The target was a DUF3836 domain-containing protein from Bacteroides sp.

Target sequence: MRIFLVIMALNLLLCSPVRAQSLIGMPKEQVTELIKKEYTDFRKDQSVMKQRFNYLKYVNGKQTKTWIAYFSDEDLCTGTKLVCDYSEYDEMLDELDSKYRRTGDREWEYLRGTDTLNVSLTREEWYFVIRERKRKSAN

Starting nanobody, numbered sequentially along its chain: EVKLVESGGGLVQPGGSLRLSCAASGSLSSFYLVGWYRQTPGKQRDLVADIAGKSDTEYGDSVKGRFTISRDNTKNTVYLQMNSLKPEDTAVYYCYGLASRGQGYWGQGTQVTVSS

A model of the two together, with the target as the first chain:
């Protein structure tokens, strides 16, 4: 029983590729389809479903994570915020450390083609925020 | 239940400034993210700005450099400073708050009119 749980957890981690995670540069429709296909625990926020917005908002099943994607006037994702309850902190920190290259205290990056994407985690009193943005050319 | 109440709207000339306020009836610190949206007549509701925590801001393309969002948890208020106003900024401005468990709250709106 415990062996099966460990194998399942390990397989899930190995089958969740980081390279399919970044939404930056995607059109809104493609983001919506990717989340529907790959992040099935997340549901689109009802307040956004009936109106056109220059952002998207999703909430996970536990309601401990709210994922927001921002879009340019050209309908391309420019960044994301993941707003998390502290109940998610250790798991999210481990996930970031395992998937990305740490560049500082609560700072990571990863390469996608010619782009470098920055990921940061900011702690607030009652929640934390994980932000993903395209790295500026001045390192 | 927490309520959000906007104020500070009104009539202003192009190039002018306004400061919108959004007062929370409960504790503003219970909101993980707060923001402003606007809706023009016959159009969809657009993000103007949001802020998570103290400094994690985002702005709509058309307002970058002209508008500034801020949050004062001790005054239980979210502000939107609007400078260099244009006729296309005419809209009803809504305050929005995202609390724990993904709960979203909307104010009733305040009218901003930019006209010569």
């Amino acid at each position: 029983m415990r062996i099966f749980l460990v194998i399942m957890a390990l397989n899930l981690l190995l089958c969740s590729p980081v390279r399919a995670q970044s939404l930056i540069g995607m059109p809104k429709e493609q983001v919506t389809e990717l989340i529907k296909k790959e992040y099935t625990d997340f549901r689109k926020d009802q307040s956004v479903m009936k109106q056109r917005f220059n952002y998207l908002k999703y909430v996970n099943g536990k309601q401990t994570k709210t994922w927001i994607a921002y879009f340019s006037d050209e309908d391309l994702c420019t960044g994301t915020k993941l707003v998390c309850d502290y109940s998610e902190y250790d798991e999210m920190l481990d996930e970031l450390d395992s998937k990305y290259r740490r560049t500082g205290d609560r700072e990571w990056e990863y390469l996608r083609g010619t782009d470098t994407l920055n990921v940061s985690l900011t702690r607030e009193e009652w929640y934390f925020v994980i932000r993903e943005r395209k790295r500026k050319s001045a390192n | 239940e927490v309520k959000l109440v906007e104020s500070g709207g009104g009539l202003v000339q192009p190039g002018g400034s306004l400061r919108l306020s959004c007062a929370a009836s409960g504790s503003l610190s219970s909101f993980y993210l707060v923001g402003w949206y606007r809706q023009t007549p016959g159009k969809q509701r657009d993000l103007v700005a949001d802020i998570a925590g103290k400094s994690d801001t985002e702005y709509g393309d058309s307002v970058k450099g002209r508008f500034t969002i801020s949050r004062d948890n001790t005054k239980n208020t979210v502000y939107l400073q609007m400078n260099s106003l244009k006729p296309e900024d005419t809209a009803v401005y809504y305050c929005y708050g995202l609390a724990s468990r993904g709960q979203g709250y909307w104010g009733q709106g305040t009218q901003v009119t930019v006209s010569s």

All structures and outcomes here were computed, with each verdict resting on a predicted interface score rather than on an experiment.

## Trial 1: Two CDR3 glycines

The starting binder served as the first reference and received G102->R/G104->D. G102 had only brushed target D45, V59 and T66, and G104 had no steady partner.

The variant was superior by the score and became the reference. R102 formed a salt bridge with target D85 and hydrogen bonds to target T66 and the backbones of Q63, T64 and V83. D104 paired with target K57, despite lying near the like-charged D45. Glycine has no side chain to offer, so the added charge pairs probably helped, though their shares could not be separated.

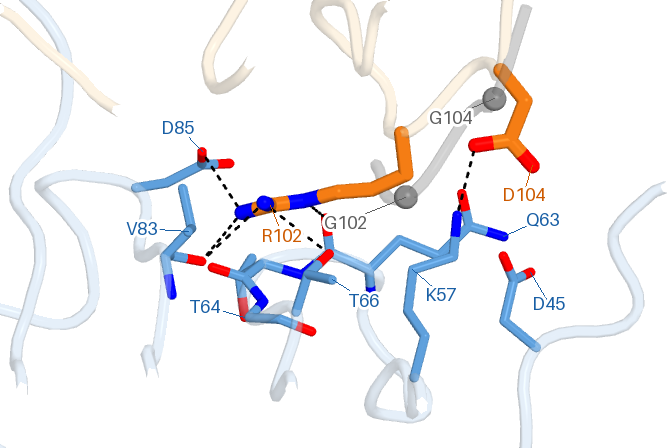
G102->R/G104->D, with old side chains in gray, new ones in orange and target residues, including K57, T66 and D85, in blue. These views use one predicted model apiece and draw its polar contacts as dashes; the discussion ignores those that don't recur across predictions.

## Trial 2: Leucines in CDR1

F31->L/Y32->L removed two aromatic rings from the binder. F31 had grazed target W126 and Y127, whereas Y32 had packed against both, as well as V83, and hydrogen-bonded to D85.

The pair was predicted to be harmful and was dropped. L32 kept the same packing partners but could not bond to target D85. Leucine may have filled this aromatic patch less well than tyrosine, although the mutation at 31 could also have been responsible.

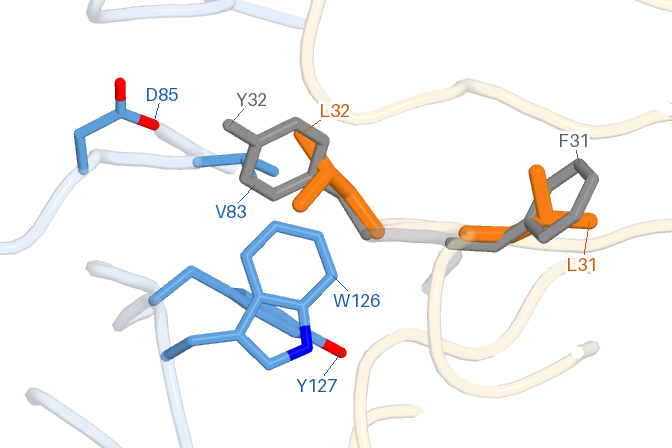
F31->L/Y32->L beside target V83, D85, W126 and Y127.

## Trial 3: Moving a negative charge

A99->E/D104->G relocated an acid within CDR3. Binder A99 had made no lasting contact, while D104 had held the salt bridge to target K57.

By the score this was far inferior, and the reference stood. No reliable binding pose emerged, leaving no new contacts to inspect. Losing the salt bridge was one plausible cause, and a poorly accommodated glutamate at 99 was another.

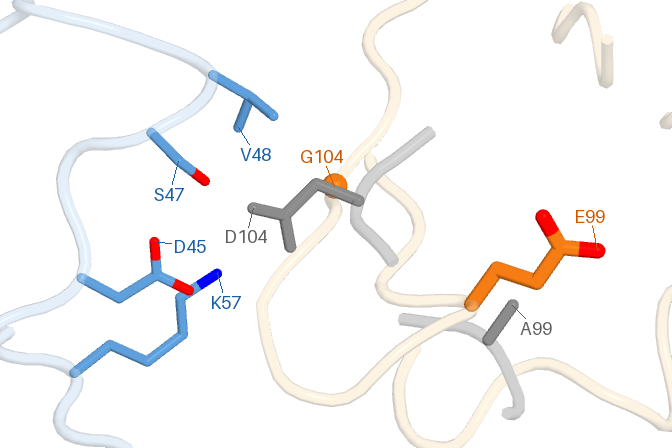
A99->E/D104->G with target D45, S47, V48 and K57.

## Trial 4: Positions 31, 52 and 58

Next came F31->L/A52->V/E58->Q. Binder F31 had lightly touched target W126 and Y127, and A52 had sat loosely by target K81, Y127 and V129. E58 had rested on target Y70 and formed a salt bridge with R131.

The combination was predicted to be very harmful and was discarded. The binder could not be placed with confidence, so contacts offered no explanation. F31->L had now appeared in two setbacks, though never alone.

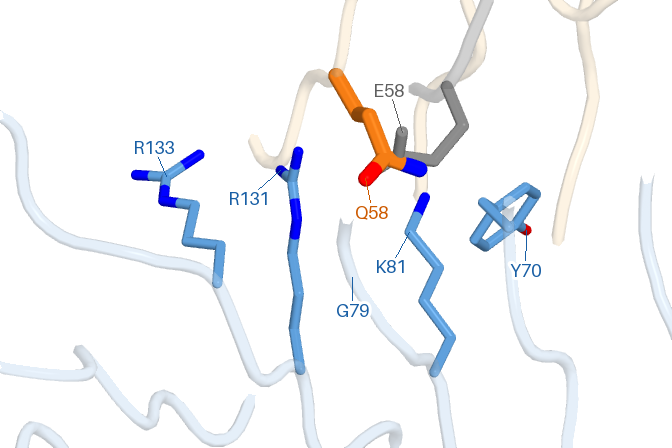
E58->Q among target Y70, K81, R131 and R133.

## Trial 5: Positions 52, 58 and 103

A52->V/E58->Q/Q103->R again replaced the loosely seated A52 and the salt-bridging E58. This time binder F31 stayed, and the third mutation fell on Q103, which had no steady target contact.

This version was superior by the score and became the reference. V52 packed against target E124, Y127 and V129, plausibly filling space that alanine had left open. Q58 gave up the salt bridge, and R103 found no stable partner. The contrast with trial 4 lay in keeping F31, adding R103 or both, yet their direct contacts did not explain it.

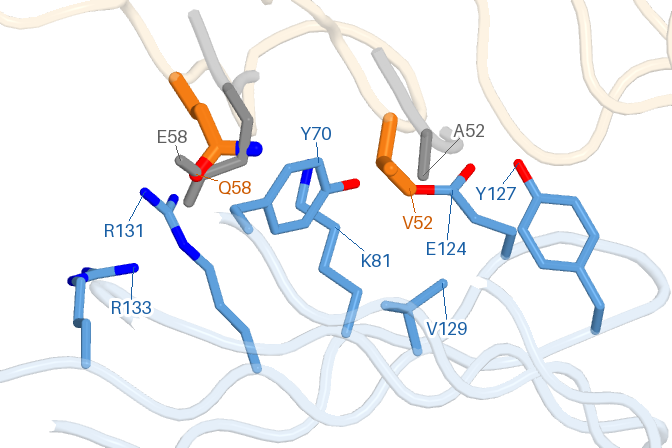
A52->V/E58->Q with target Y70, E124, Y127, V129 and R131.

## Trial 6: Exchanged rings and an aspartate

F31->Y/Y32->F/L98->D shifted a hydroxyl within CDR1 and put a charge in CDR3. Binder F31 had skirted target W126 and Y127, Y32 had packed there and bonded to D85, and L98 had leaned on target T66.

The result was far inferior by the score and was not kept. The pose shifted, Y31 had no steady contact, and F32 lacked the tyrosine's hydrogen bonds and its packing with target W126. D98 reached target K57 but also approached D45. With binder D104 already in that area, another acid may have crowded in too much negative charge.

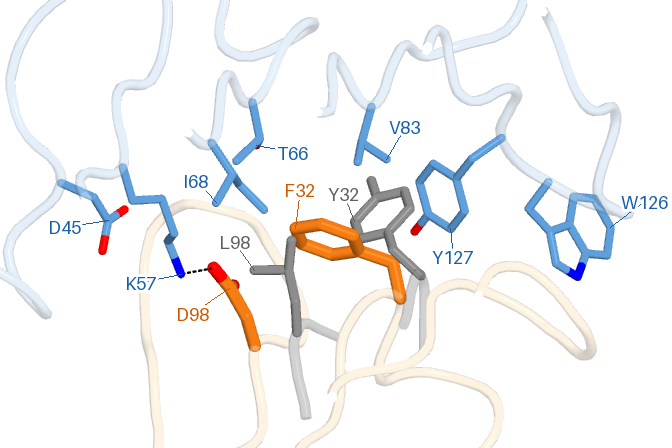
Y32->F/L98->D near target D45, K57, T66, V83 and Y127.

## Trial 7: Serine and phenylalanine in CDR2

The mutations were D56->S/Q58->F. Binder D56 had hydrogen-bonded to target T122 and paired with R131, while Q58 had made only glancing contact with target Y70, K81 and R131.

They were predicted to be strongly harmful, leaving the reference unchanged. F58 packed on target Y70, but S56 made only a backbone hydrogen bond to target K81. Binder R45 also lost its backbone bonds to target R52 and N54. With E58 already gone, removing the remaining acidic partner of target R131 may have been costly.

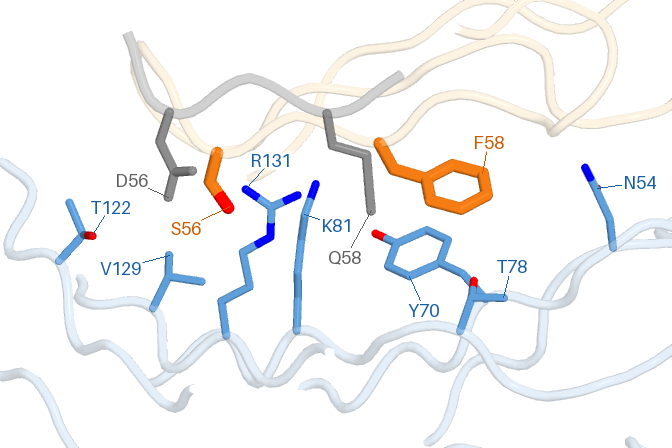
D56->S/Q58->F beside target Y70, K81, T122 and R131.

## Trial 8: One mutation in each loop

Y32->K/V52->L/R102->Q altered all three CDRs. Binder Y32 had covered target V83, W126 and Y127, and V52 had met target E124, Y127 and V129. R102 had supplied a web of hydrogen bonds and the salt bridge to target D85.

The variant proved far inferior by the score and was set aside, with no dependable pose. Glutamine lacks arginine's charge and reach, lysine lacks tyrosine's flat face, and leucine needs more room than valine. Any of these could have mattered.

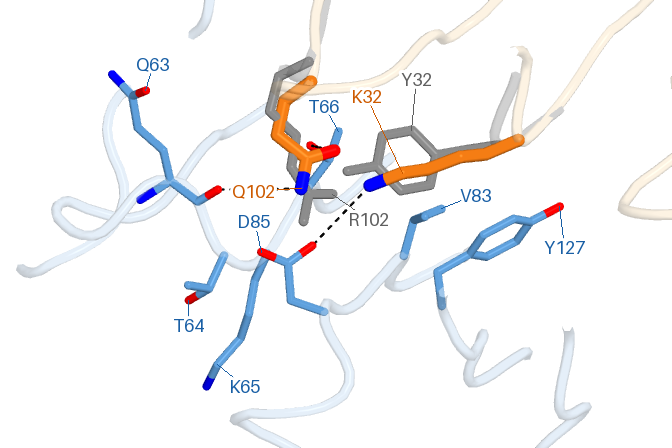
Y32->K/R102->Q with target Q63, T66, V83, D85 and Y127.

## Trial 9: Polar to hydrophobic

S29->F/D50->V replaced two polar binder residues. S29 had bonded through its backbone to target W126. D50 had made a hydrogen bond to target Y70 and a salt bridge to K81.

This pair was predicted to be very harmful and was rejected. No trustworthy pose was found. Valine can make neither of the aspartate's polar interactions, which suggested a cause, but the bulky ring at 29 could not be excluded.

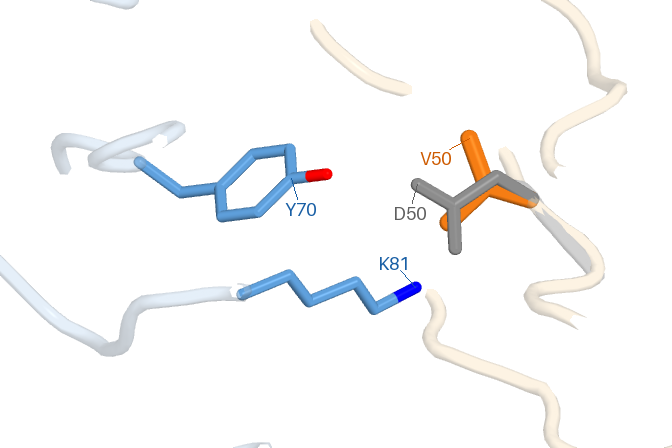
D50->V by target Y70 and K81, with the variant laid onto the reference pose.

## Trial 10: Reshaping two leucines

L33->M/L98->I changed shape while staying hydrophobic. Binder L33 had barely reached target I68, Y70 and V83, and L98 had rested against target T66.

Conservative as it looked, the variant was far inferior by the score, so the reference held. Both new side chains packed on target I68, while binder S29, Y32 and S100 lost contacts with target W126. The repacking may have drawn the loops away from that tryptophan.

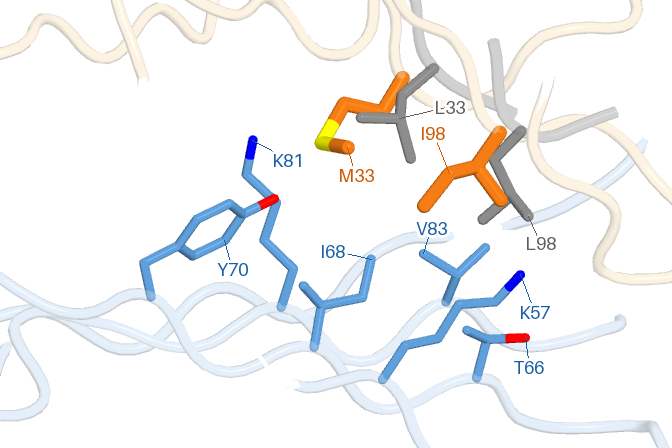
L33->M/L98->I among target T66, I68, Y70 and V83.

## Trial 11: Enlarging two small residues

In S29->N/G53->W, the binder's serine had formed a backbone bond to target W126, and its glycine had skimmed target E124 and Y127.

The mutations were predicted to be harmful and were not carried forward. N29 kept the backbone bond, and W53 gained no firm packing despite its size. The contacts did not explain the decline, though the loop may have preferred glycine's backbone freedom.

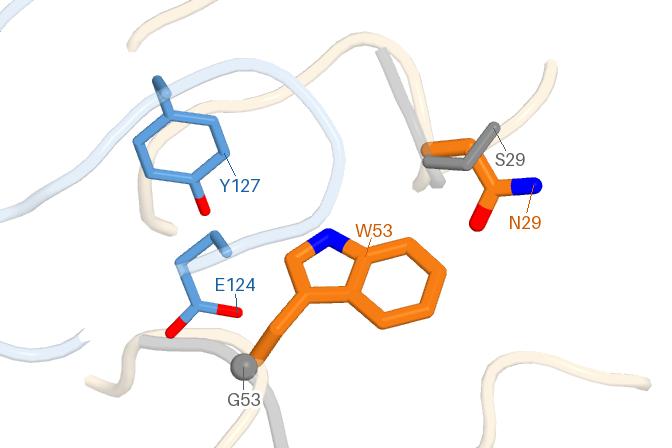
S29->N/G53->W with target E124 and Y127.

## Trial 12: Around the target's W126

Y32->K/S100->G changed two binder residues that had both packed on target W126. Y32 had also engaged target V83, D85 and Y127.

The design was far inferior by the score, yielded no credible pose and was dropped. Lysine at 32 had now featured in two such results. Both included other mutations, but they suggested that a flexible cation was a poor substitute for the ring, even near target D85.

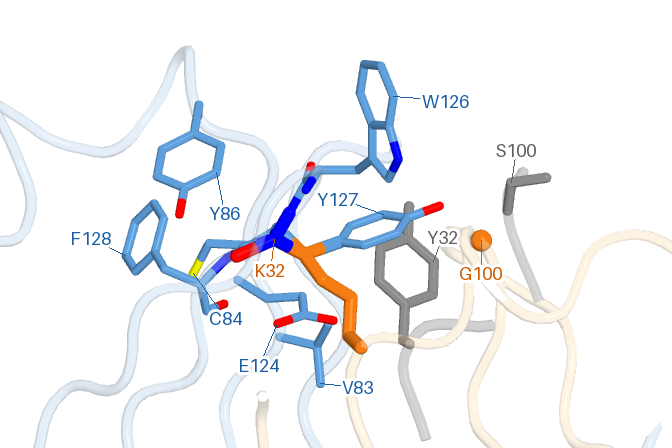
Y32->K/S100->G near target V83, W126 and Y127.

## Trial 13: Three aromatic side chains

L33->W/V52->H/Q58->Y introduced larger residues throughout. Binder L33 and Q58 had made only faint contacts around target Y70, while V52 had packed against target E124, Y127 and V129.

The set was predicted to be severely harmful, and the reference remained. The binder adopted a different pose, with its new residues meeting target D97, S98, Y100 and R101. The rings probably did not fit together at the original site, so their new contacts more likely reflected displacement than a better fit.

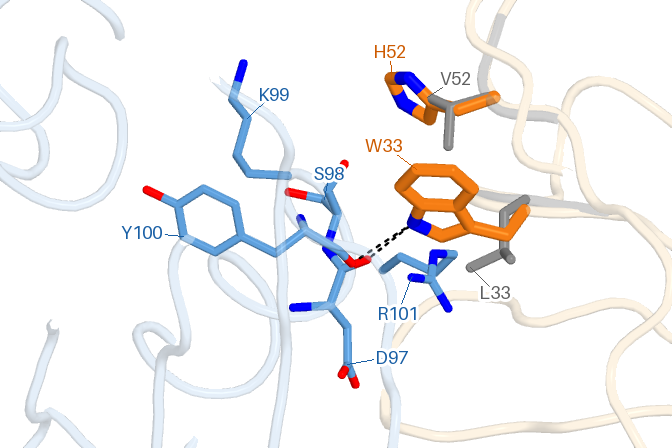
L33->W/V52->H with target D97, S98, Y100 and R101, the reference binder laid onto the new pose.

## Trial 14: An isomer and a glycine

L33->I/A99->G moved one methyl branch and removed another. Binder L33 had lain loosely by target I68, Y70 and V83, and A99 had no consistent partner.

The pair was predicted to be helpful and entered the reference. I33 packed on target V83, while G99 still made no steady contact. Binder R102 gained a backbone bond to target K57, and D104 bonded to target Y55. In exchange, binder Y32 lost its bond to target D85 and S100 left target W126. Isoleucine may have fitted more snugly, or glycine may have let CDR3 settle differently.

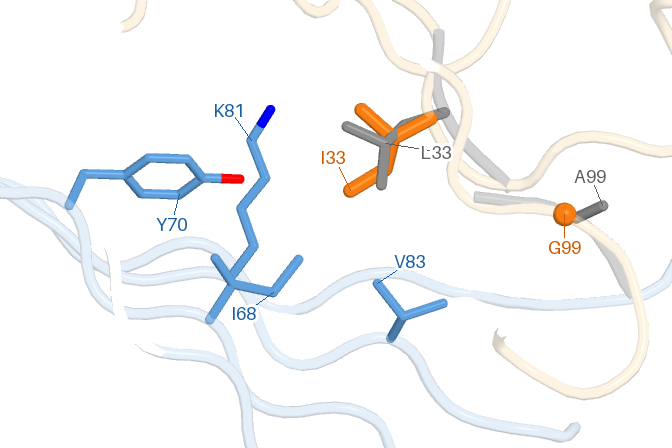
L33->I/A99->G with target I68, Y70, K81 and V83.

## Trial 15: Positions 29 and 58

S29->L/Q58->Y was made on the updated reference, where binder S29 had only grazed target W126 and Q58 had packed against target Y70.

By the score the variant was far inferior, and it was discarded. L29 made a backbone bond to target W126, and Y58 kept the packing while bonding to the backbone of target F71. Hydrogen bonds disappeared elsewhere, from binder R45, T57 and D104 to target R52, R131 and Y55, respectively. Accommodating the ring may have disturbed the wider interface, in keeping with trials 7 and 13.

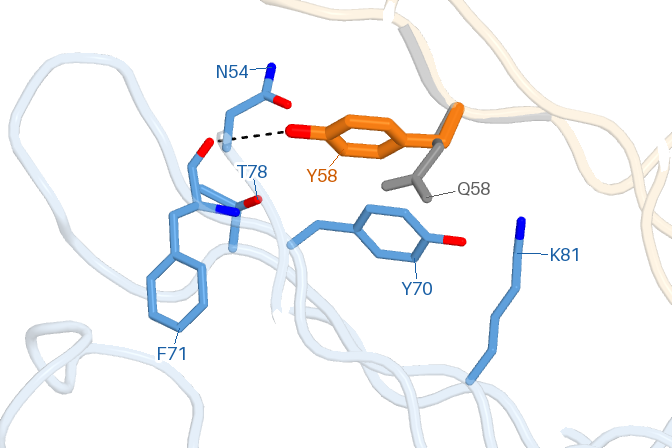
Q58->Y near target N54, Y70 and F71, with the reference binder laid onto the new pose.

## Trial 16: Larger residues in CDR3

Y96->W/L98->Y added bulk to the binder. Y96 had made slight contact with target Y55 and I68, and L98 had packed on target V83.

The mutations were predicted to be harmful and were not retained. W96 remained loosely engaged, while Y98 packed on target K57 and T66 and hydrogen-bonded to the latter. Binder R102 lost its bonds to target K57 and V83, and D104 stopped packing on that lysine. The tyrosine may have competed with its neighbors for the same surface.

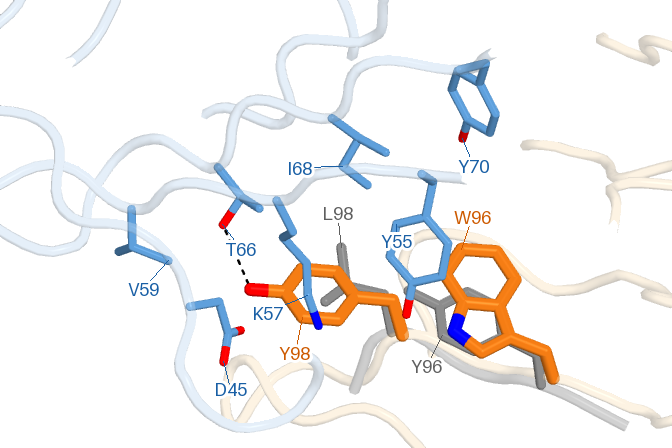
Y96->W/L98->Y among target Y55, K57, T66 and I68.

## The resulting design and the target's preferences

The best design came from trial 14 and was far superior to the start by the score, with a confidently predicted interface. It carried L33->I/A52->V/E58->Q/A99->G/G102->R/Q103->R/G104->D, accumulated in trials 1, 5 and 14.

Final sequence: EVKLVESGGGLVQPGGSLRLSCAASGSLSSFYIVGWYRQTPGKQRDLVADIVGKSDTQYGDSVKGRFTISRDNTKNTVYLQMNSLKPEDTAVYYCYGLGSRRRDYWGQGTQVTVSS

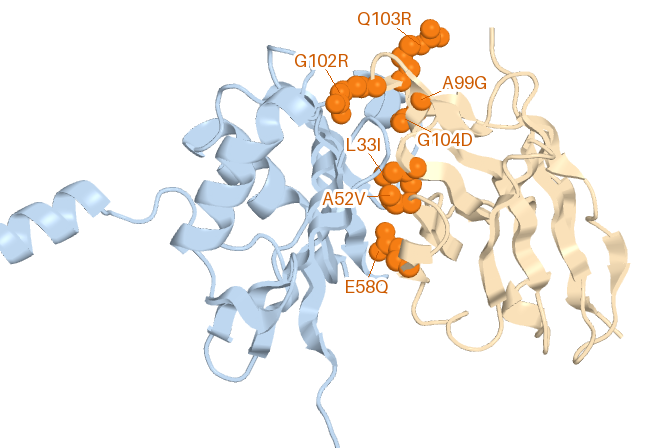
The final complex, with the target in pale blue, the binder in pale orange and side chains that differ from the start as orange spheres.

The predictions favored a binder that matched the target's scattered charges. Arginine at 102 served target D85 and nearby backbone groups, while aspartates at 104, 50 and 56 met target K57, K81 and R131, respectively. They also favored tyrosine at 32 against target V83, W126 and Y127, with compact hydrophobic residues nearby: isoleucine at 33, valine at 52 and leucine at 98. The binder's framework contributed too, with Y37, Q44, R45 and W106 engaging target R52 through Y55, although those positions were never varied.

The predictions disfavored variants that removed those charged anchors, replaced binder F31 or Y32, put aromatic rings at 33, 52, 53 or 58, or substituted S29 or L98. Because mutations always came in groups, each positional preference remained an inference. Across the trials, predicted binding often declined when a new local contact came at the expense of established ones elsewhere.